The target was a bacterial SET domain-containing protein-lysine N-methyltransferase, a member of an enzyme family that transfers methyl groups to lysine side chains.

Target sequence: MKTMVQNSSIHGRGLFSSTEIKEGEHIGTFEGIPAKRNNKYILWLEEEKGLIPYRIINEMKYANHSTSPNAELDGLNMFATKRIFIGEEITFHYGSDWS

Starting nanobody (VHH) sequence: QVQLVESGGGSVQAGGSLRLSCAASGSTFSEYNVGWFRQAPGKEREGVAALIRISGSTYYANSVKGRFTVSLDNAKNTVYLQMNSLKPEDTALYYCAATDNYFLRGFKAEFFDYWGQGTQVTVSA

In silico complex, binder last:
């Protein structure tokens, strides 16, 4: 298991590395159920049929936002964009297109 | 259960400034990400600016970067949109919107749950 949940200096709970994670390595997968409405833990993904909301049910939902993140998403999968040391908080950029 | 009321719209000449206000009731903005949207006649509603409440990060559409600034006054429970160097192309009905979704990913109206009634901004040449 590569991740653990702890109190975050960013916000509330956060997702932290329990191992060293190499650049480009798979960190974990968001476990999501298709949803009908928005709420705190809905992750919207662009698929062939359009934007699909997923309610995230596993600990990945605690990953916090950063403007200088160490991870990124490809669909429901999270990958490191740089080396992540043991105990370092794992973050990604929540917004994918603001322009 | 937050209610949003925009104000501050009006008419100005190109190059002028306006400040829009979005007052919240029923809850505080500390629990919400906030976006400003606009809709010109015959066009789709488009995102203008956003404030990510948890991080304080702000985002702007390319067409308004450097001219518009979003800010929050916690004491007044009010979000502002300062609009400088206004252009006729900025003419639109401006809306304040909010969501408590942690994974706000961009300027899609579907991502926002609560909406104000809108305030009209008209910029003449």

The site on the target consisted mostly of loops, including N38 to Y41, A63 to T67 and much of F92 to W98. Strands contributed residues such as I42, L43, W44 and L51, while K61 and Y62 lay in a helix. Residues are numbered sequentially along each chain, without an antibody numbering scheme.

Each variant was made from the best design so far, called the parent. All structures and binding outcomes described here were computed, and none was measured experimentally.

## F111T

Binder F111, in the CDR3 loop, rested against target W44 and L51 and hydrogen-bonded through its backbone to target N38. Substituting threonine gave a poorer predicted binder. T111 kept the backbone bond and the W44 contact but no longer reached L51, and neighbouring binder E110 shifted from W44 to L51. A small polar side chain probably covered this hydrophobic patch less well, and new polar contacts elsewhere did not compensate.

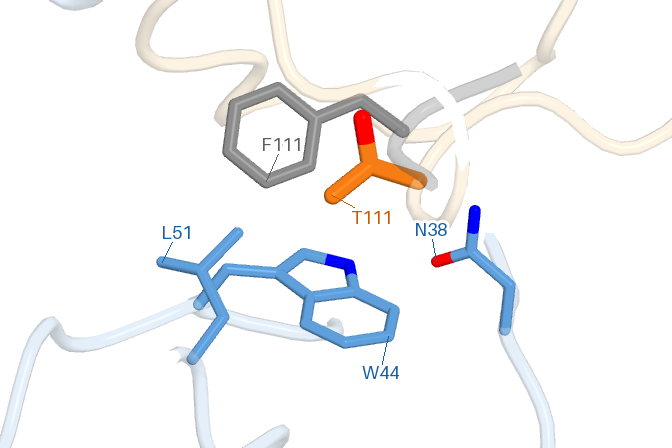
F111T is shown with target N38, W44 and L51, with the old side chain in gray, the new one in orange and target residues in blue. Throughout, dashed lines are the polar contacts of just the one model drawn; the discussion ignores those that don't recur across predictions.

## E110D

E110D shortened an acidic CDR3 side chain that lay against target W44. Predicted affinity was essentially unchanged, and the parent was retained. Aspartate still touched W44, suggesting that this contact did not need the extra methylene of glutamate.

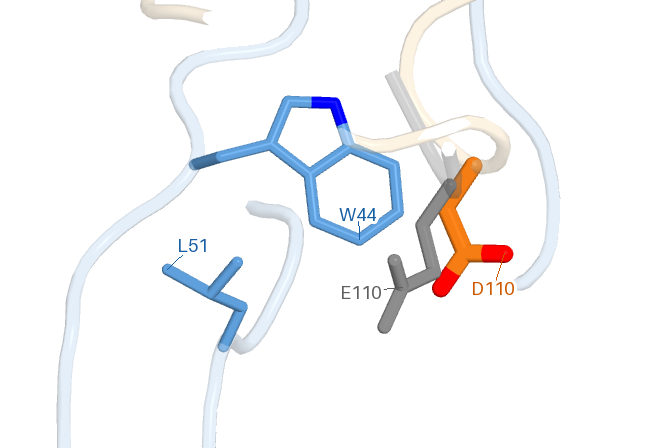
E110D is shown beside target W44 and L51.

## Y59R

In CDR2, binder Y59 packed against target W98. With arginine in its place, predicted affinity fell. R59 also contacted W98, so the contacts alone did not explain the result, although a flexible, charged chain may suit this surface less well than an aromatic ring.

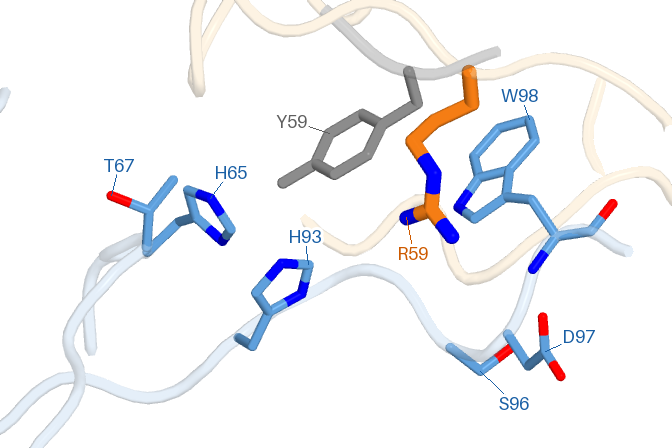
Y59R appears among target H65, H93, D97 and W98.

## T99R

T99R replaced a CDR3 threonine that hydrogen-bonded to target N38. The variant was far inferior by the score. No reliable bound structure emerged, so new contacts could not be assigned. Arginine may have been too long for the space that threonine occupied.

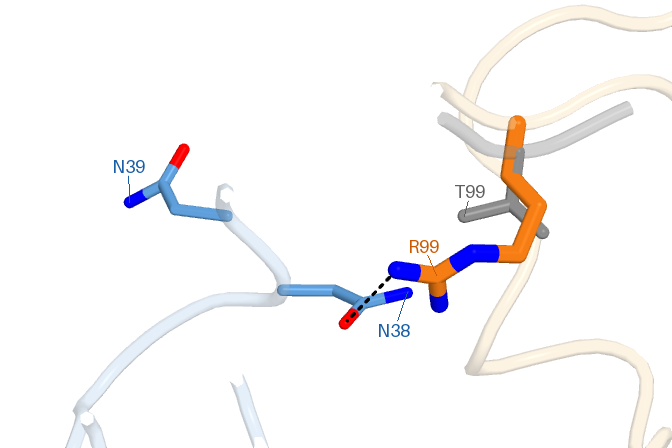
T99R is shown with target N38 and N39.

## S57N/F111W/D113E

This variant enlarged three binder residues. S57 in CDR2 only grazed target T67; in CDR3, F111 covered target W44 and L51, and both its backbone and D113 bonded to target N38. Predicted affinity decreased sharply, and the complex could not be modelled with confidence. Crowding near N38 and W44 was a possible cause, but no single substitution could be blamed.

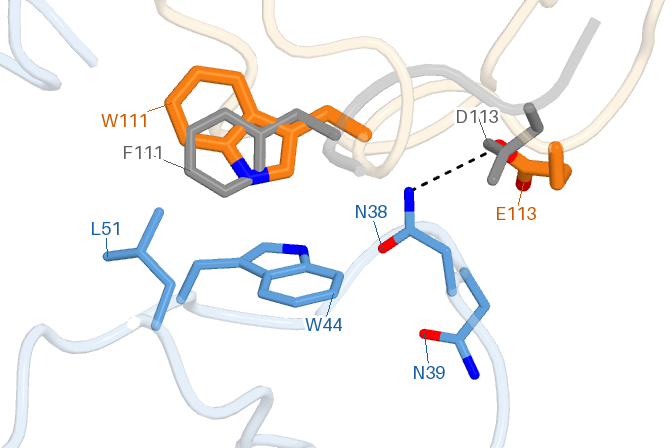
F111W and D113E are drawn with target N38, N39, W44 and L51.

## F107L

Binder F107, in CDR3, lay against target W98. Exchanging it for leucine gave a better predicted binder, which became the parent. L107 made no consistent target contact in this model, and binder R105 lost its packing against target Y94. The contacts therefore offered no clear explanation, though a smaller residue may have let the loop settle more easily around W98.

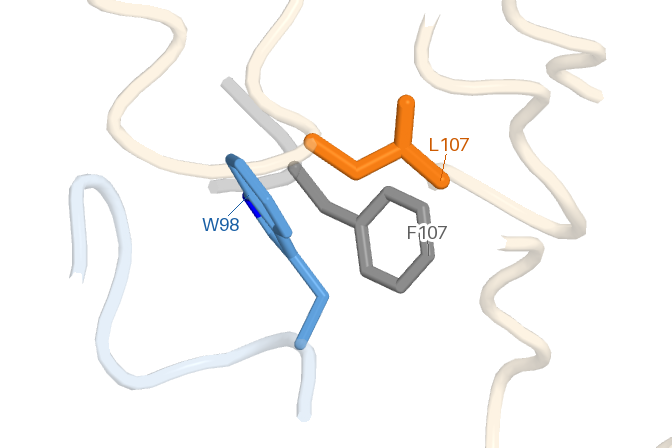
F107L is shown next to target W98.

## Y32H/Y102K/R105Q

Of the three binder residues substituted here, Y32 in CDR1 had no persistent contact with the target. In CDR3, Y102 packed against target H11, K40 and Y41 and shared a backbone hydrogen bond with K40, while R105 touched target L43 and bonded to the backbones of W44 and Y94. Predicted affinity rose, and all three substitutions were carried forward.

H32 still lacked a steady contact. K102 kept the K40 backbone bond and Y41 contact, and now lay along target K61, Y62 and Y94 and hydrogen-bonded to N64. Q105 packed against target L43, W44 and Y94, retained the W44 backbone bond, and bonded through its own backbone to W98. Some contacts made by binder residues 99 to 101 were lost. Lysine plausibly fitted because its slender chain can pass between aromatic rings to reach a polar partner, while glutamine offered hydrogen bonding with less bulk than arginine. The individual contributions were not separated.

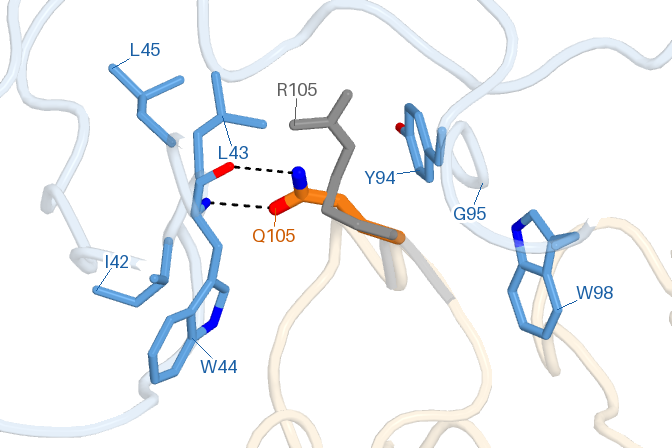
R105Q is drawn with target L43, W44, Y94 and W98.

## S55D

S55D introduced a negative charge in CDR2, where serine had only brushed target H65. The variant was superior by the score and became the parent. D55 itself made only glancing contact with target H65, S66 and T67. However, binder S57 gained a hydrogen bond to H65, and binder T99 and D113 regained theirs to target N38, although other contacts lapsed. The benefit may thus have been indirect, arising from how the loops were seated.

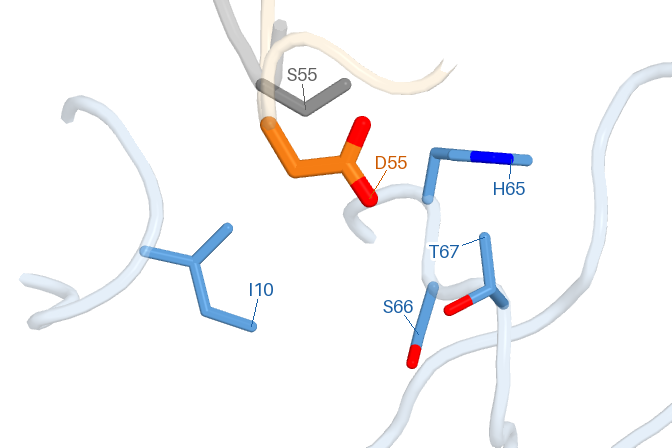
S55D appears alongside target I10, H65, S66 and T67.

## G106M

G106M added a side chain at a CDR3 glycine in marginal contact with target W98. Predicted affinity decreased. The methionine packed against target D97, a charged and probably unrewarding partner for a hydrophobic group. The loop may also have needed the backbone freedom of glycine.

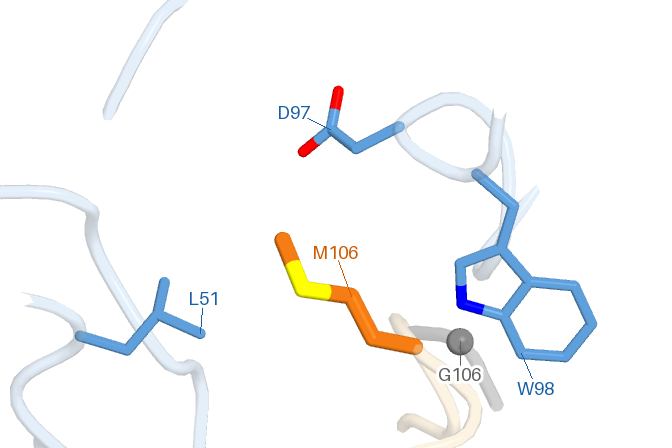
G106M is shown with target L51, D97 and W98.

## Y59I/F103Q/G106D

These substitutions spanned CDR2 and CDR3. In the parent, binder Y59 now hydrogen-bonded to target H65 and H93 and packed against H93 and W98. Binder F103 sat in a pocket formed by target Y41, L43, K61, F92 and Y94, and binder G106 skimmed W98. The combination was a far poorer predicted binder and yielded no dependable pose. Loss of aromatic packing or of glycine flexibility could each have contributed, but their effects were confounded.

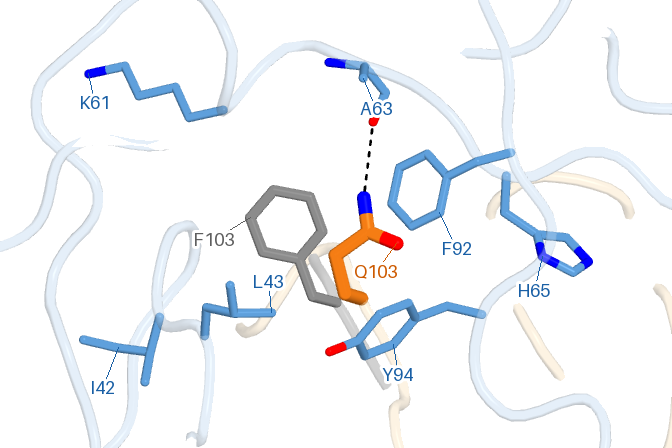
F103Q is drawn among target L43, K61, F92 and Y94.

## D113S

Binder D113, late in CDR3, both packed against and hydrogen-bonded to target N38. A serine there was about equal by the score, so the parent kept its aspartate. S113 bonded to the backbone of N38 instead, suggesting that a small polar group sufficed without a negative charge.

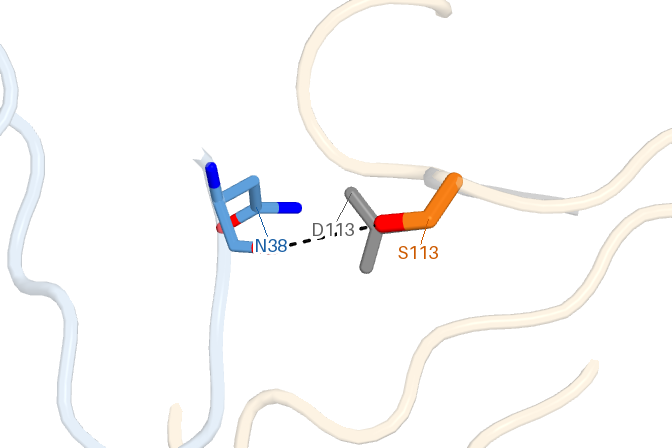
D113S is shown beside target N38.

## D100E/F103W/F111L

Three CDR3 residues changed together: D100, which lightly touched target N39 and K40; F103, which occupied the largely aromatic pocket; and F111, which covered target W44 and L51. Predicted affinity fell.

E100 remained peripheral. W103 reached target F30, I42 and I56 and bonded to the A63 backbone, but gave up Y94. L111 lost target L51, as T111 had. Either loss might have mattered, although neither was isolated here, and the wider reach of tryptophan did not make the combination an improvement.

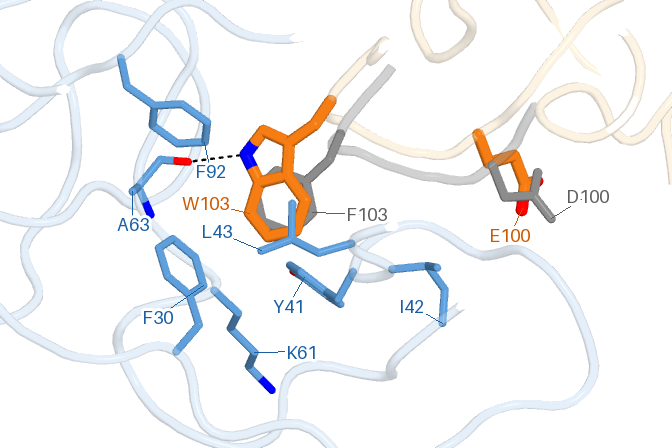
F103W and D100E appear with target F30, Y41, I42, L43, K61, A63 and F92.

## F103N

F103N alone placed a small amide where the binder's phenyl ring had met target Y41, L43, K61, F92 and Y94. The result was far inferior by the score. N103 bonded to the backbone of target I42 but kept packing only against L43 and Y94. New hydrogen bonds, here and from neighbouring binder residues, apparently could not replace a ring filling the hydrophobic pocket.

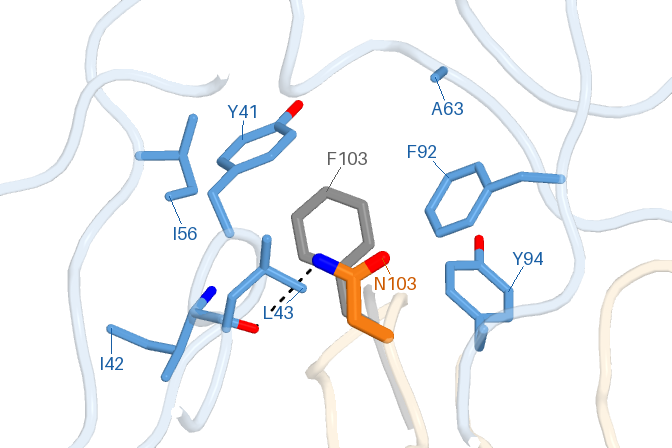
F103N is shown among target Y41, I42, L43, F92 and Y94.

## F103Y

F103Y added a hydroxyl to the same pocket-filling ring of the binder. Predicted affinity stayed about level, and phenylalanine was retained. Y103 preserved the pocket contacts, also touched target I42 and bonded to the backbone of target K61, while binder K108 lost contact with target L51. Taken with F103N, this suggested that the ring mattered more than an added hydrogen bond.

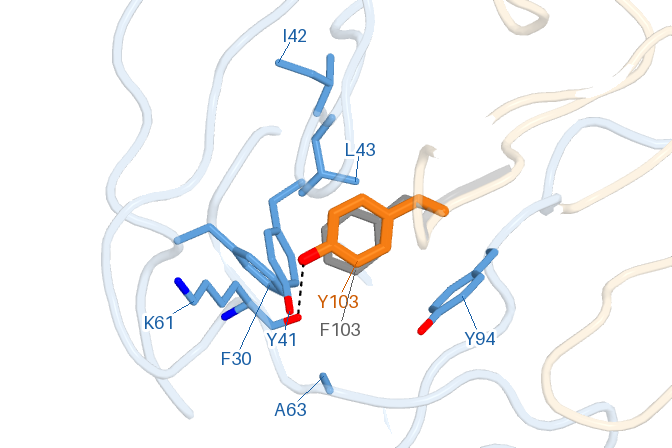
F103Y is drawn with target Y41, I42, L43, K61 and Y94.

## L104P

Binder L104, in CDR3, leaned on target W98. When it was changed to proline, predicted affinity fell steeply. P104 contacted target Y94 instead, and a new salt bridge from binder K108 to target D97 did not offset the change. Proline restricts the backbone and lacks an amide hydrogen, so altered loop geometry may have compounded the lost W98 packing.

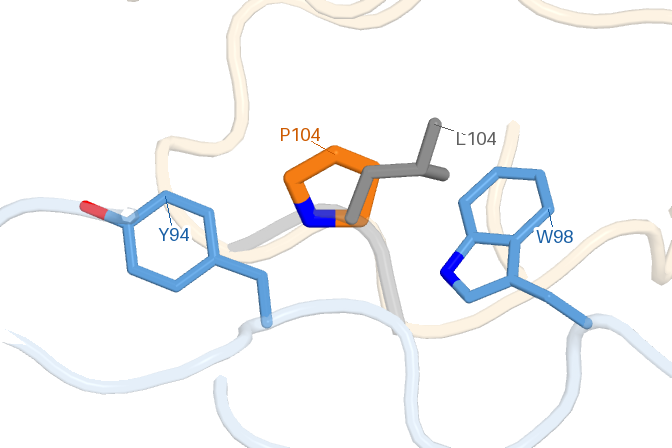
L104P is shown with target Y94 and W98.

## Q105F

Q105F replaced the CDR3 glutamine that packed against target L43 and W44, bonded to the W44 backbone and used its own backbone to bond to W98. This variant was a much poorer predicted binder. F105 packed against target L43, F92 and Y94 but made neither hydrogen bond, and binder Y59 lost its hold on target H93. Both arginine and glutamine had bonded to the W44 backbone, so this position probably favored a side chain able to donate a hydrogen bond.

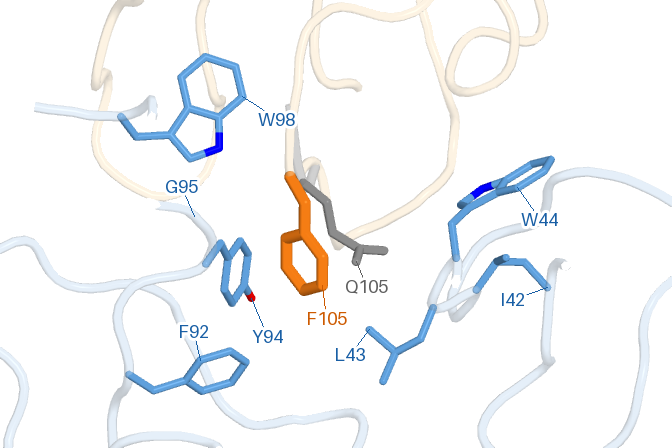
Q105F appears among target L43, W44, F92, Y94 and W98.

## The final design and the preferences of the site

The best design carried Y32H/S55D/Y102K/R105Q/F107L. It was a far better predicted binder than the starting nanobody, and its interface was modelled with confidence.

Final sequence: QVQLVESGGGSVQAGGSLRLSCAASGSTFSEHNVGWFRQAPGKEREGVAALIRIDGSTYYANSVKGRFTVSLDNAKNTVYLQMNSLKPEDTALYYCAATDNKFLQGLKAEFFDYWGQGTQVTVSA

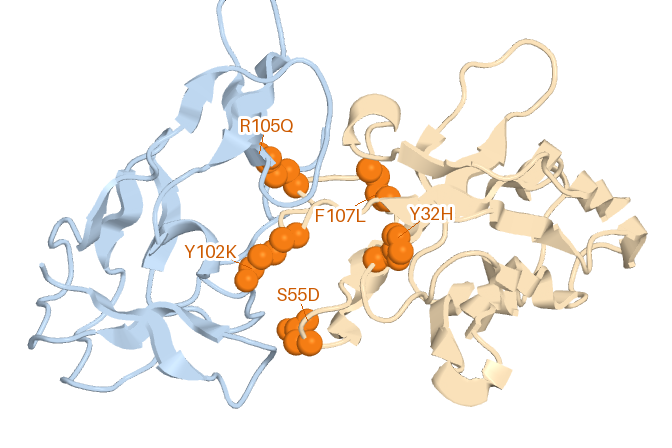
The whole final complex is shown with the target in pale blue, the binder in pale orange and the side chains that differ from the start as orange spheres.

The predictions favored an interface carried mainly by CDR3. Its hydrophobic anchors were phenylalanine or tyrosine at 103 in the pocket around target Y41, L43, F92 and Y94, leucine at 104 against target W98, and phenylalanine at 111 spanning target W44 and L51. Polar contacts came from lysine at 102 reaching target N64 and glutamine at 105 bonding to the W44 backbone, although these two were only introduced together with Y32H. Near target N38, small polar residues served well: threonine at 99, and aspartate or serine at 113. Glycine was preferred at 106, as was leucine at 107, which touched W98 in the final model. In CDR2, the predictions favored tyrosine at 59 against target H65, H93 and W98, and aspartate at 55 on the rim.

The predictions argued most strongly against a small polar residue at binder position 103, proline at 104, phenylalanine at 105 and arginine at 99, and more moderately against arginine at 59, methionine at 106 and threonine at 111. Contacts gained elsewhere did not rescue variants that underfilled the pocket or gave up the hydrogen bonds at 105.